The target is an SGNH hydrolase-type esterase domain-containing protein from Micrococcales: MPAQPSAPQVRVTVYGSCVARDTMDLAGGDRFDVVAYIARQSLLSAGHDAAARFPADAQIDSEFQRRMMTGDFAGNLEQRLAEAAPETDVLLWDLADERHGVHLFDDGGVVTRSIDIVRVPEVVAAVDGARHLPFGTDEHFALWAPRAEHLRDVLTELGLLEKTIVLQVPWALVTTDGKSTPWSMGTSAREANAAYHRYYERLRELGFTIIELQPLGVLADPEHRWGLAPFHYTREVYEEITTRVFAQLDARREGTGQSGGAGESGAGE

The starting binder is a nanobody (VHH): DVQLQESGGGLVQAGGSLRLSCAASGSIDDFLIVGWWRQAPGKEREFVARINSYGIIHLADSVKGRFTISIDSAENTLALQMNRLKPEDTAVYYCFAFDDQRYWGQGTQVTVSS

The predicted pose of the binder on its target:
């Protein structure tokens, strides 16, 4: 039987990937209790069912990866959020998995082009007939922006909107040793940060609370557990995110929440 | 579906020691977090100890210096070594694991007599 954690831990649902997860693992300490983690899933997949396309014979050793892939094929984001809502004190949302784009099928199904798919031949075959829609293109954003508005409405219905914090952490331009970060999926950190800009601005227009870190305060760690990438940060970056999350939660507890950018004053709301 | 089974609970005098074990149906090394929680009669369940996927250990302040959490990968078990037990440690102890959702064991009773 599930049990509730004792105070003072904050119960966290994560919609995202390594940015929010590593924040919890490296900087969250005893203060966070992660109760749900929804990864490998673009917002474009939500409600756009392709479950019938998932190969029953796929050989996937990790049950976690199987659940993430089958959930994405089913477009199950809203179901997962509804299940987590009663136990959620804060929802952390990062857009890292959007970077992959999606597979679009002629029948309207959508599957996230996640890194896990490329390692499973049966799943690769299952998405072969789809069109790839890259992140950051005008077409991707045109489809994504209305889905972000829909998600806001879903979060409102679930009582989660005021509990949601979007994590806007730029891709690091440099590593701790001063070298430029490598490109990821053919995209430099500078190009990626430019591409993400309108997505975050759309979320601001929709009224989401966003924690934004500045590029000067963000470095990649060549020794990161997941390897060097512009979105694999130093511990100090994750500590700053944690500090701002708690500042935002403290402000909400005092009955005052305001939207705002990143900075030394903490989350604007 | 993941199954967690605790063992090693029992009655011990104050100042004594117990070692709890938790066996998992899947590989314990595949979880993002494994740990222990406890629930005393009439109280809410409270955090005791955890190990995350980075190998970072967190212990509740009330048990620091007395309890040790560890993974035995060869036996596929999570352990909680509890030393210098106090009557306040009396509780049902639950094994806990997390990957994308939470899994709980059935609990094992620890009773510390004064």
């Amino acid at each position: 039987m599930p049990a509730q954690p004792s105070a003072p831990q904050v119960r966290v649902t994560v919609y995202g990937s390594c940015v929010a997860r590593d924040t919890m693992d490296l900087a969250g300490g005893d203060r966070f209790d992660v109760v749900a983690y929804i990864a490998r899933q673009s917002l474009l997949s939500a409600g756009h069912d392709a479950a019938a396309r998932f190969p029953a014979d796929a050989q996937i050793d990790s049950e976690f990866q199987r659940r993430m892939m089958t959930g994405d094929f089913a477009g199950n984001l809203e179901q997962r959020l509804a299940e987590a809502a009663p136990e959620t004190d804060v929802l952390l949302w990062d857009l890292a998995d959007e970077r992959h784009g999606v597979h679009l099928f002629d029948d309207g199904g959508v599957v996230t082009r996640s890194i896990d798919i490329v390692r499973v031949p049966e799943v690769v075959a299952a998405v072969d007939g789809a069109r790839h829609l890259p992140f950051g293109t005008d077409e991707h954003f045109a489809l994504w922006a209305p889905r972000a508005e829909h998600l806001r409405d879903v979060l409102t219905e679930l009582g989660l909107l005021e509990k949601t914090i979007v994590l806007q952490v730029p891709w690091a331009l440099v590593t701790t040793d001063g070298k430029s970060t490598p490109w990821s999926m053919g995209t430099s950190a500078r190009e990626a940060n430019a591409a993400y800009h309108r997505y975050y601005e759309r979320l601001r227009e929709l009224g989401f609370t966003i924690i934004e870190l500045q590029p000067l305060g963000v470095l990649a760690d060549p020794e990161h557990r997941w390897g060097l990438a512009p979105f694999h940060y130093t511990r100090e970056v994750y500590e700053e995110i944690t500090t701002r999350v708690f500042a935002q939660l403290d402000a909400r507890r005092e009955g005052t929440g305001q939207s705002g950018g990143a900075g030394e004053s903490g989350a604007g709301e | 579906d993941v199954q967690l089974q605790e063992s090693g609970g029992g009655l011990v005098q104050a100042g004594g020691s117990l070692r709890l074990s938790c066996a998992a149906s899947g590989s314990i090394d595949d979880f993002l977090i494994v740990g222990w929680w406890r629930q005393a009669p009439g109280k809410e369940r409270e955090f005791v100890a955890r190990i995350n996927s980075y190998g970072i250990i967190h212990l509740a302040d009330s048990v620091k210096g007395r309890f040790t959490i560890s993974i035995d990968s060869a036996e596929n078990t999570l352990a909680l070594q509890m030393n210098r037990l106090k009557p306040e440690d009396t509780a049902v102890y639950y094994c806990f694991a997390f990957d994308d959702q939470r899994y709980w064991g059935q609990g094992t009773q620890v009773t510390v007599s004064s």

Residues are numbered sequentially along each chain, without an antibody numbering scheme. All structures and effects on binding are computed, and none has been tested experimentally.

The binder's CDR2 meets target residues D22, D25, L26 and G29, along with the R225 loop. Its CDR3 lies against the target strand running from D33 to Y37 and reaches helical residues F64, R67, M68 and R80. Each variant is compared with the parent sequence, the best design up to that point.

## Positions 59 and 100

What does L59A/D100Y do to the starting binder?

It is expected to reduce affinity. No reliable pose emerges, so the explanation must come from the parent. Binder L59 only grazes target D30, whereas D100 in CDR3 forms salt bridges with target R67 and R80. Losing that charge is the likelier cause, though the substitutions are not separated.

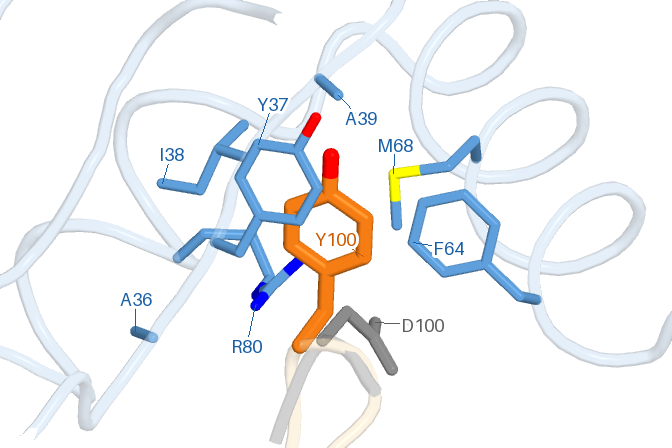
D100Y overlaid on the parent's pose near target Y37, F64, M68 and R80, with the old side chain gray, the new one orange and target residues blue. In every panel, a dashed line is a polar contact in that particular model; the text follows the consensus of the predictions, so the two can differ.

## Position 52

How does N52Q, in CDR2, compare?

This variant comes out behind in the prediction. Binder N52 rests against target D25 and hydrogen bonds to its backbone. Glutamine keeps the amide but adds a carbon, which may overshoot that partner. The variant's pose is too uncertain to confirm this.

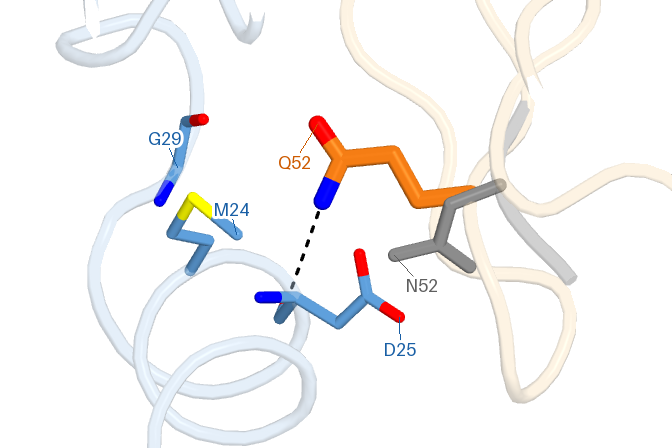
N52Q beside target M24, D25 and G29.

## Positions 50 and 100

What follows from R50L/D100L?

The pair is predicted to be deleterious, and the model cannot place the variant with confidence. In the parent, CDR2's R50 hydrogen bonds to the backbone of target G29 and F32. A leucine side chain can supply neither those bonds nor the salt bridges of binder D100, so either loss could be responsible.

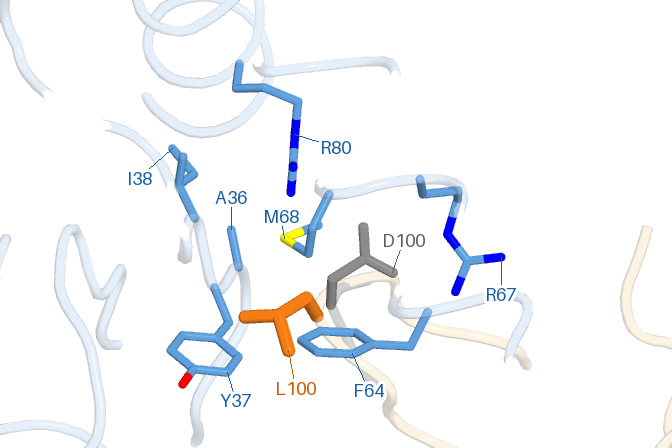
D100L overlaid on the parent's pose near target Y37, R67 and R80.

## Position 58

What is the effect of H58N in CDR2?

It is expected to enhance affinity. Histidine lies against target G29, while asparagine touches both G29 and D30. The smaller polar side chain may fit this loop more closely. H58N joins the parent sequence.

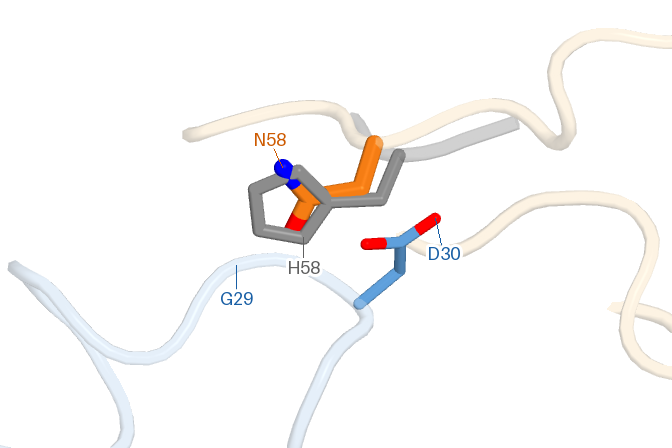
H58N beside target G29 and D30.

## Positions 53 and 102

How does S53D/R102K fare?

It is inferior by the score. Binder D53 keeps serine's backbone hydrogen bond to target R225 and gains salt bridges with R21 and R225, but it also sits near the negative charge of target D25. In CDR3, K102 retains arginine's salt bridge to target D33 and its contact with V35. Repulsion from D25 may outweigh the new bridges, although a cost from lysine cannot be excluded.

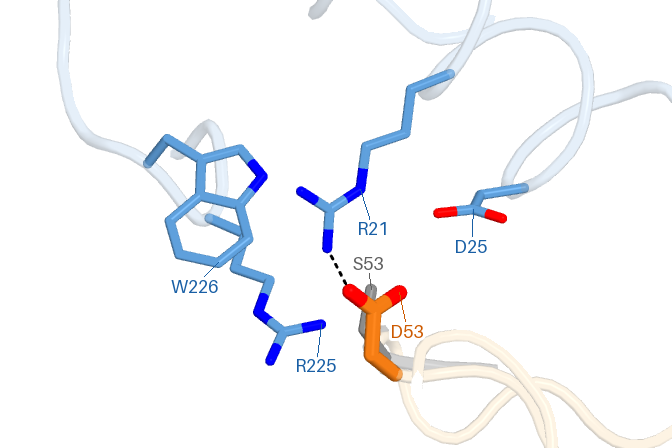
S53D among target R21, D25, R225 and W226.

## Positions 58 and 59

What happens with N58D/L59F?

The combination is predicted to be neutral. Binder D58 touches target G29 and D30 just as asparagine does, and F59, like leucine, only brushes D30. Unchanged contacts fit the result, and the parent stays.

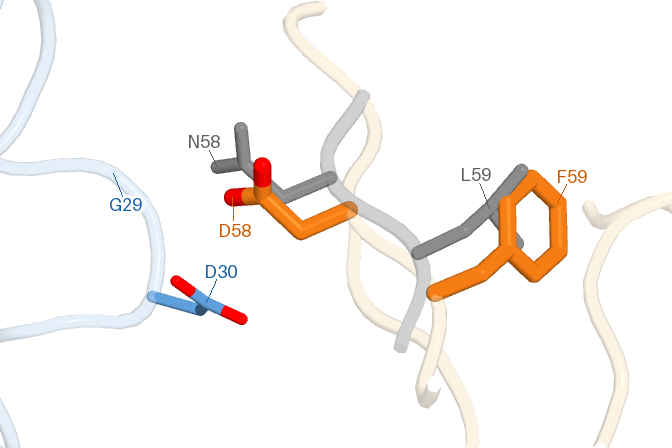
N58D/L59F beside target G29 and D30.

## Positions 50 and 102

What does R50K/R102G do?

This variant is expected to be a much weaker binder, and it has no dependable pose. Lysine keeps the charge at 50 but may not reproduce arginine's hydrogen bond to the backbone of target G29. Glycine at 102 has no side chain to pair with target D33 or cover V35. Either change, or both, could explain the drop.

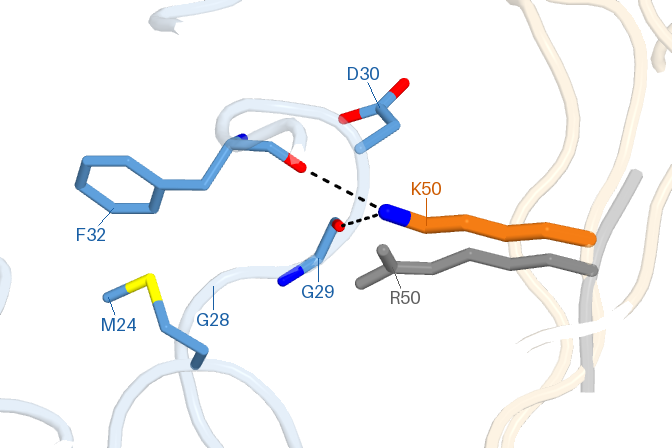
R50K near target G29, D30 and F32.

## Positions 32 and 99

Where does L32F/D99S stand against the parent?

It comes out far ahead in the prediction. In CDR1, binder F32 keeps leucine's contact with target R21 but not the one with Y37. In CDR3, S99 still touches target F64 and replaces a salt bridge to R67 with a hydrogen bond. Binder D100 also loses its salt bridge to target R80 and its packing against Y37.

These local changes hardly explain the gain. It may come instead from binder D30, which now hydrogen bonds to target S62 and the backbone of F64, as though CDR1 has settled differently. Both substitutions are carried forward, with neither credited alone.

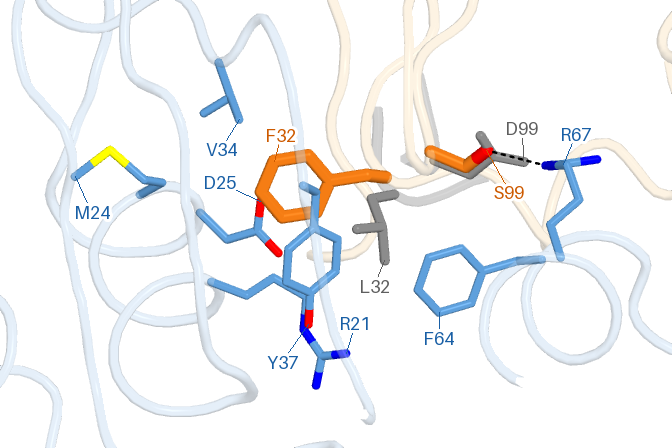
L32F/D99S near target R21, Y37, F64 and R67.

## Positions 56 and 100

What comes of I56S/D100N?

The pair is expected to reduce affinity sharply. In CDR2, serine gives up isoleucine's hydrophobic contact with target L26. Binder N100 preserves the backbone hydrogen bonds with target Y37 and R80 but cannot form the salt bridge to R67, and binder S99 loses its bond to R67 too. Lost packing and lost charge may both contribute.

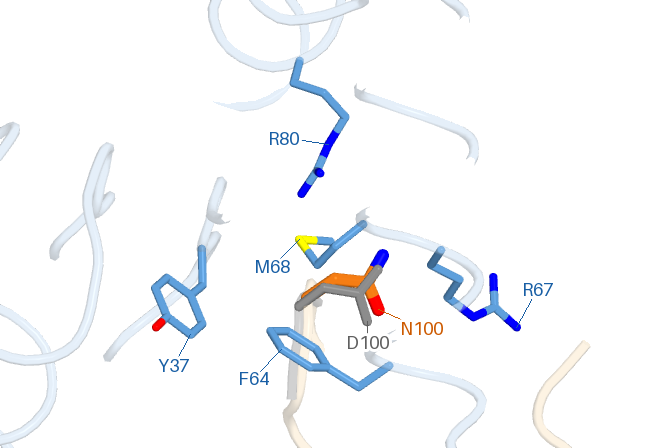
D100N among target Y37, F64, R67, M68 and R80.

## Position 100

How does D100M fare by itself?

It is far inferior by the score. Methionine still lies against target F64, R67 and M68 and keeps the backbone bond with Y37. However, the R67 salt bridge and the bond to R80 disappear, as do binder D30's contacts with target S62 and F64. This single substitution suggests that packing cannot replace the carboxylate, consistent with the three earlier variants at this position.

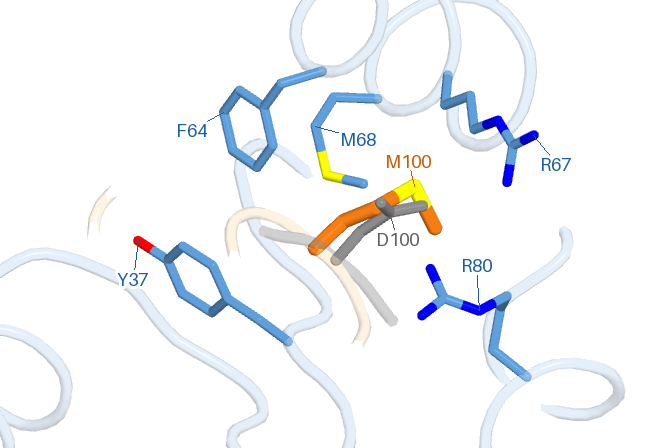
D100M among target Y37, F64, R67, M68 and R80.

## Position 59

What does L59W do?

It finishes level with the parent in the prediction and is not kept. Binder L59 has no persistent contact, and W59 adds only a hydrogen bond from its backbone to target Q4. The large ring seems to find nothing useful to cover.

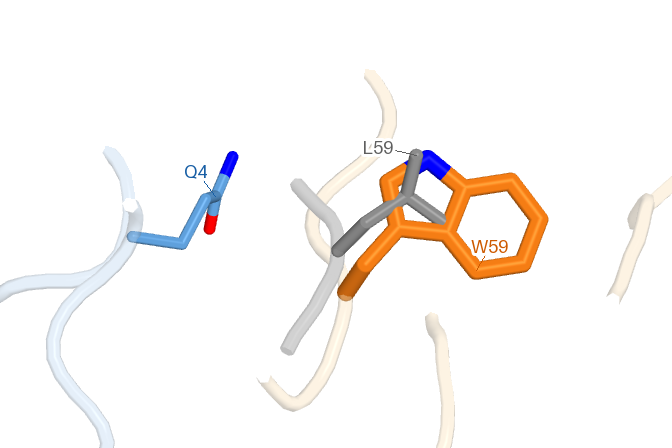
W59, from the substitution L59W, beside target Q4.

## Positions 53 and 98

What is the result of S53I/F98G?

The pair is predicted to be beneficial. Binder I53 gives up serine's side-chain hydrogen bond to target R225, keeps the backbone one, and packs against R225 and W226. In CDR3, G98 abandons phenylalanine's contacts along target V34 to Y37, while binder R102 regains contact with V35 and S99 leaves F64. The new nonpolar packing may drive the gain, or glycine may let CDR3 relax. Both substitutions enter the parent sequence.

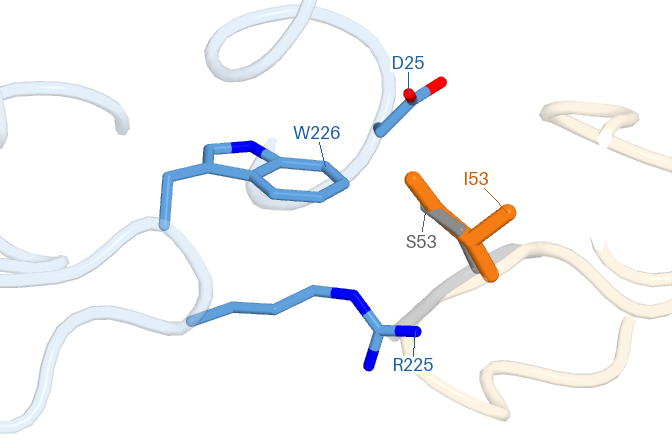
S53I beside target D25, R225 and W226.

## Positions 33 and 53

How does I33Y/I53N compare?

It falls far behind in the prediction. In CDR1, binder I33 only skims target R21, whereas Y33 hydrogen bonds to target D33 and the backbone of V34. Binder N53 holds on to target R225 but loses W226, and binder S99 no longer bonds to R67. The new polar contacts apparently fail to offset these losses, or the bulky tyrosine may itself disturb the fit.

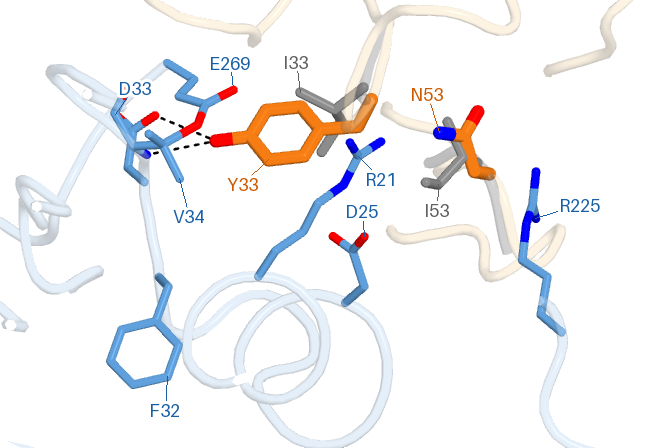
I33Y/I53N near target R21, D33, V34 and R225.

## Positions 32 and 53

What happens with F32Y/I53L?

This variant is expected to be a weaker binder. Binder F32 touches target R21, Y37 and F64 in the current parent, and Y32 does the same without gaining a hydrogen bond. Binder L53 keeps target W226 and the backbone bond to R225, but its packing shifts from R225 to D25. An unpaired hydroxyl or leucine's different branching could account for the decline.

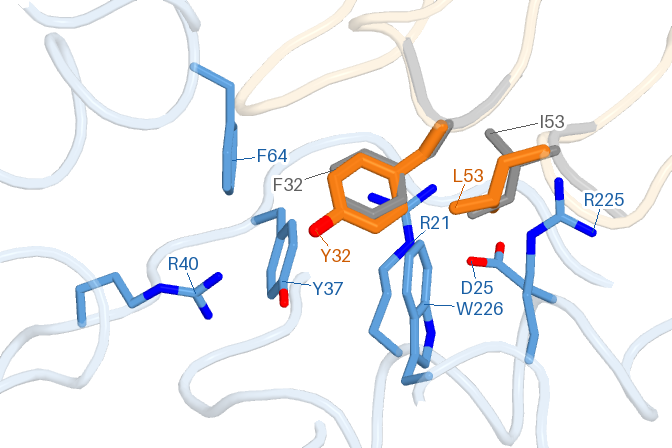
F32Y/I53L near target R21, D25, Y37, F64, R225 and W226.

## The design and its target

The best design carries L32F/S53I/H58N/F98G/D99S. It has a confidently modeled interface and comes out far ahead of the starting binder in the prediction.

Its sequence is: DVQLQESGGGLVQAGGSLRLSCAASGSIDDFFIVGWWRQAPGKEREFVARINIYGIINLADSVKGRFTISIDSAENTLALQMNRLKPEDTAVYYCFAGSDQRYWGQGTQVTVSS

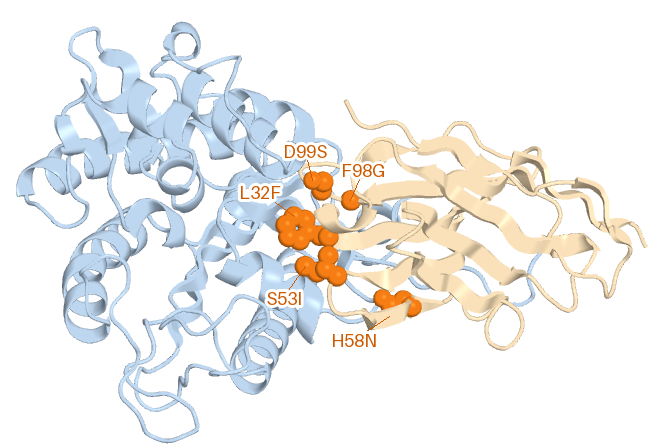
The final complex, with the target pale blue, the binder pale orange and side chains that differ from the start as orange spheres.

In CDR3, the predictions favor aspartate at 100, paired with target R67 and backbone-bonded to Y37. Binder S99 and Y103 also hydrogen bond to R67, while R102 pairs with target D33. Glycine can serve at 98, at least alongside I53.

In CDR2, they favor isoleucine at 53 against target R225 and W226, and asparagine at 52 and arginine at 50 for bonds to the target backbone. Binder Y54, never varied, bonds to target D22 and W226. A small polar residue suits 58, nonpolar I56 appears worth keeping, and 59 tolerates large aromatics without benefit. In CDR1, the favored arrangement has binder F32 against target R21, Y37 and F64, with binder D30 bonded to target S62.

The clearest changes to avoid are removing the charge at 100 and lengthening the amide at 52. Replacing R50, stripping the side chain from 102, putting aspartate, asparagine or leucine at 53, and putting tyrosine at 32 or 33 also look unfavorable, though each is seen only in combination.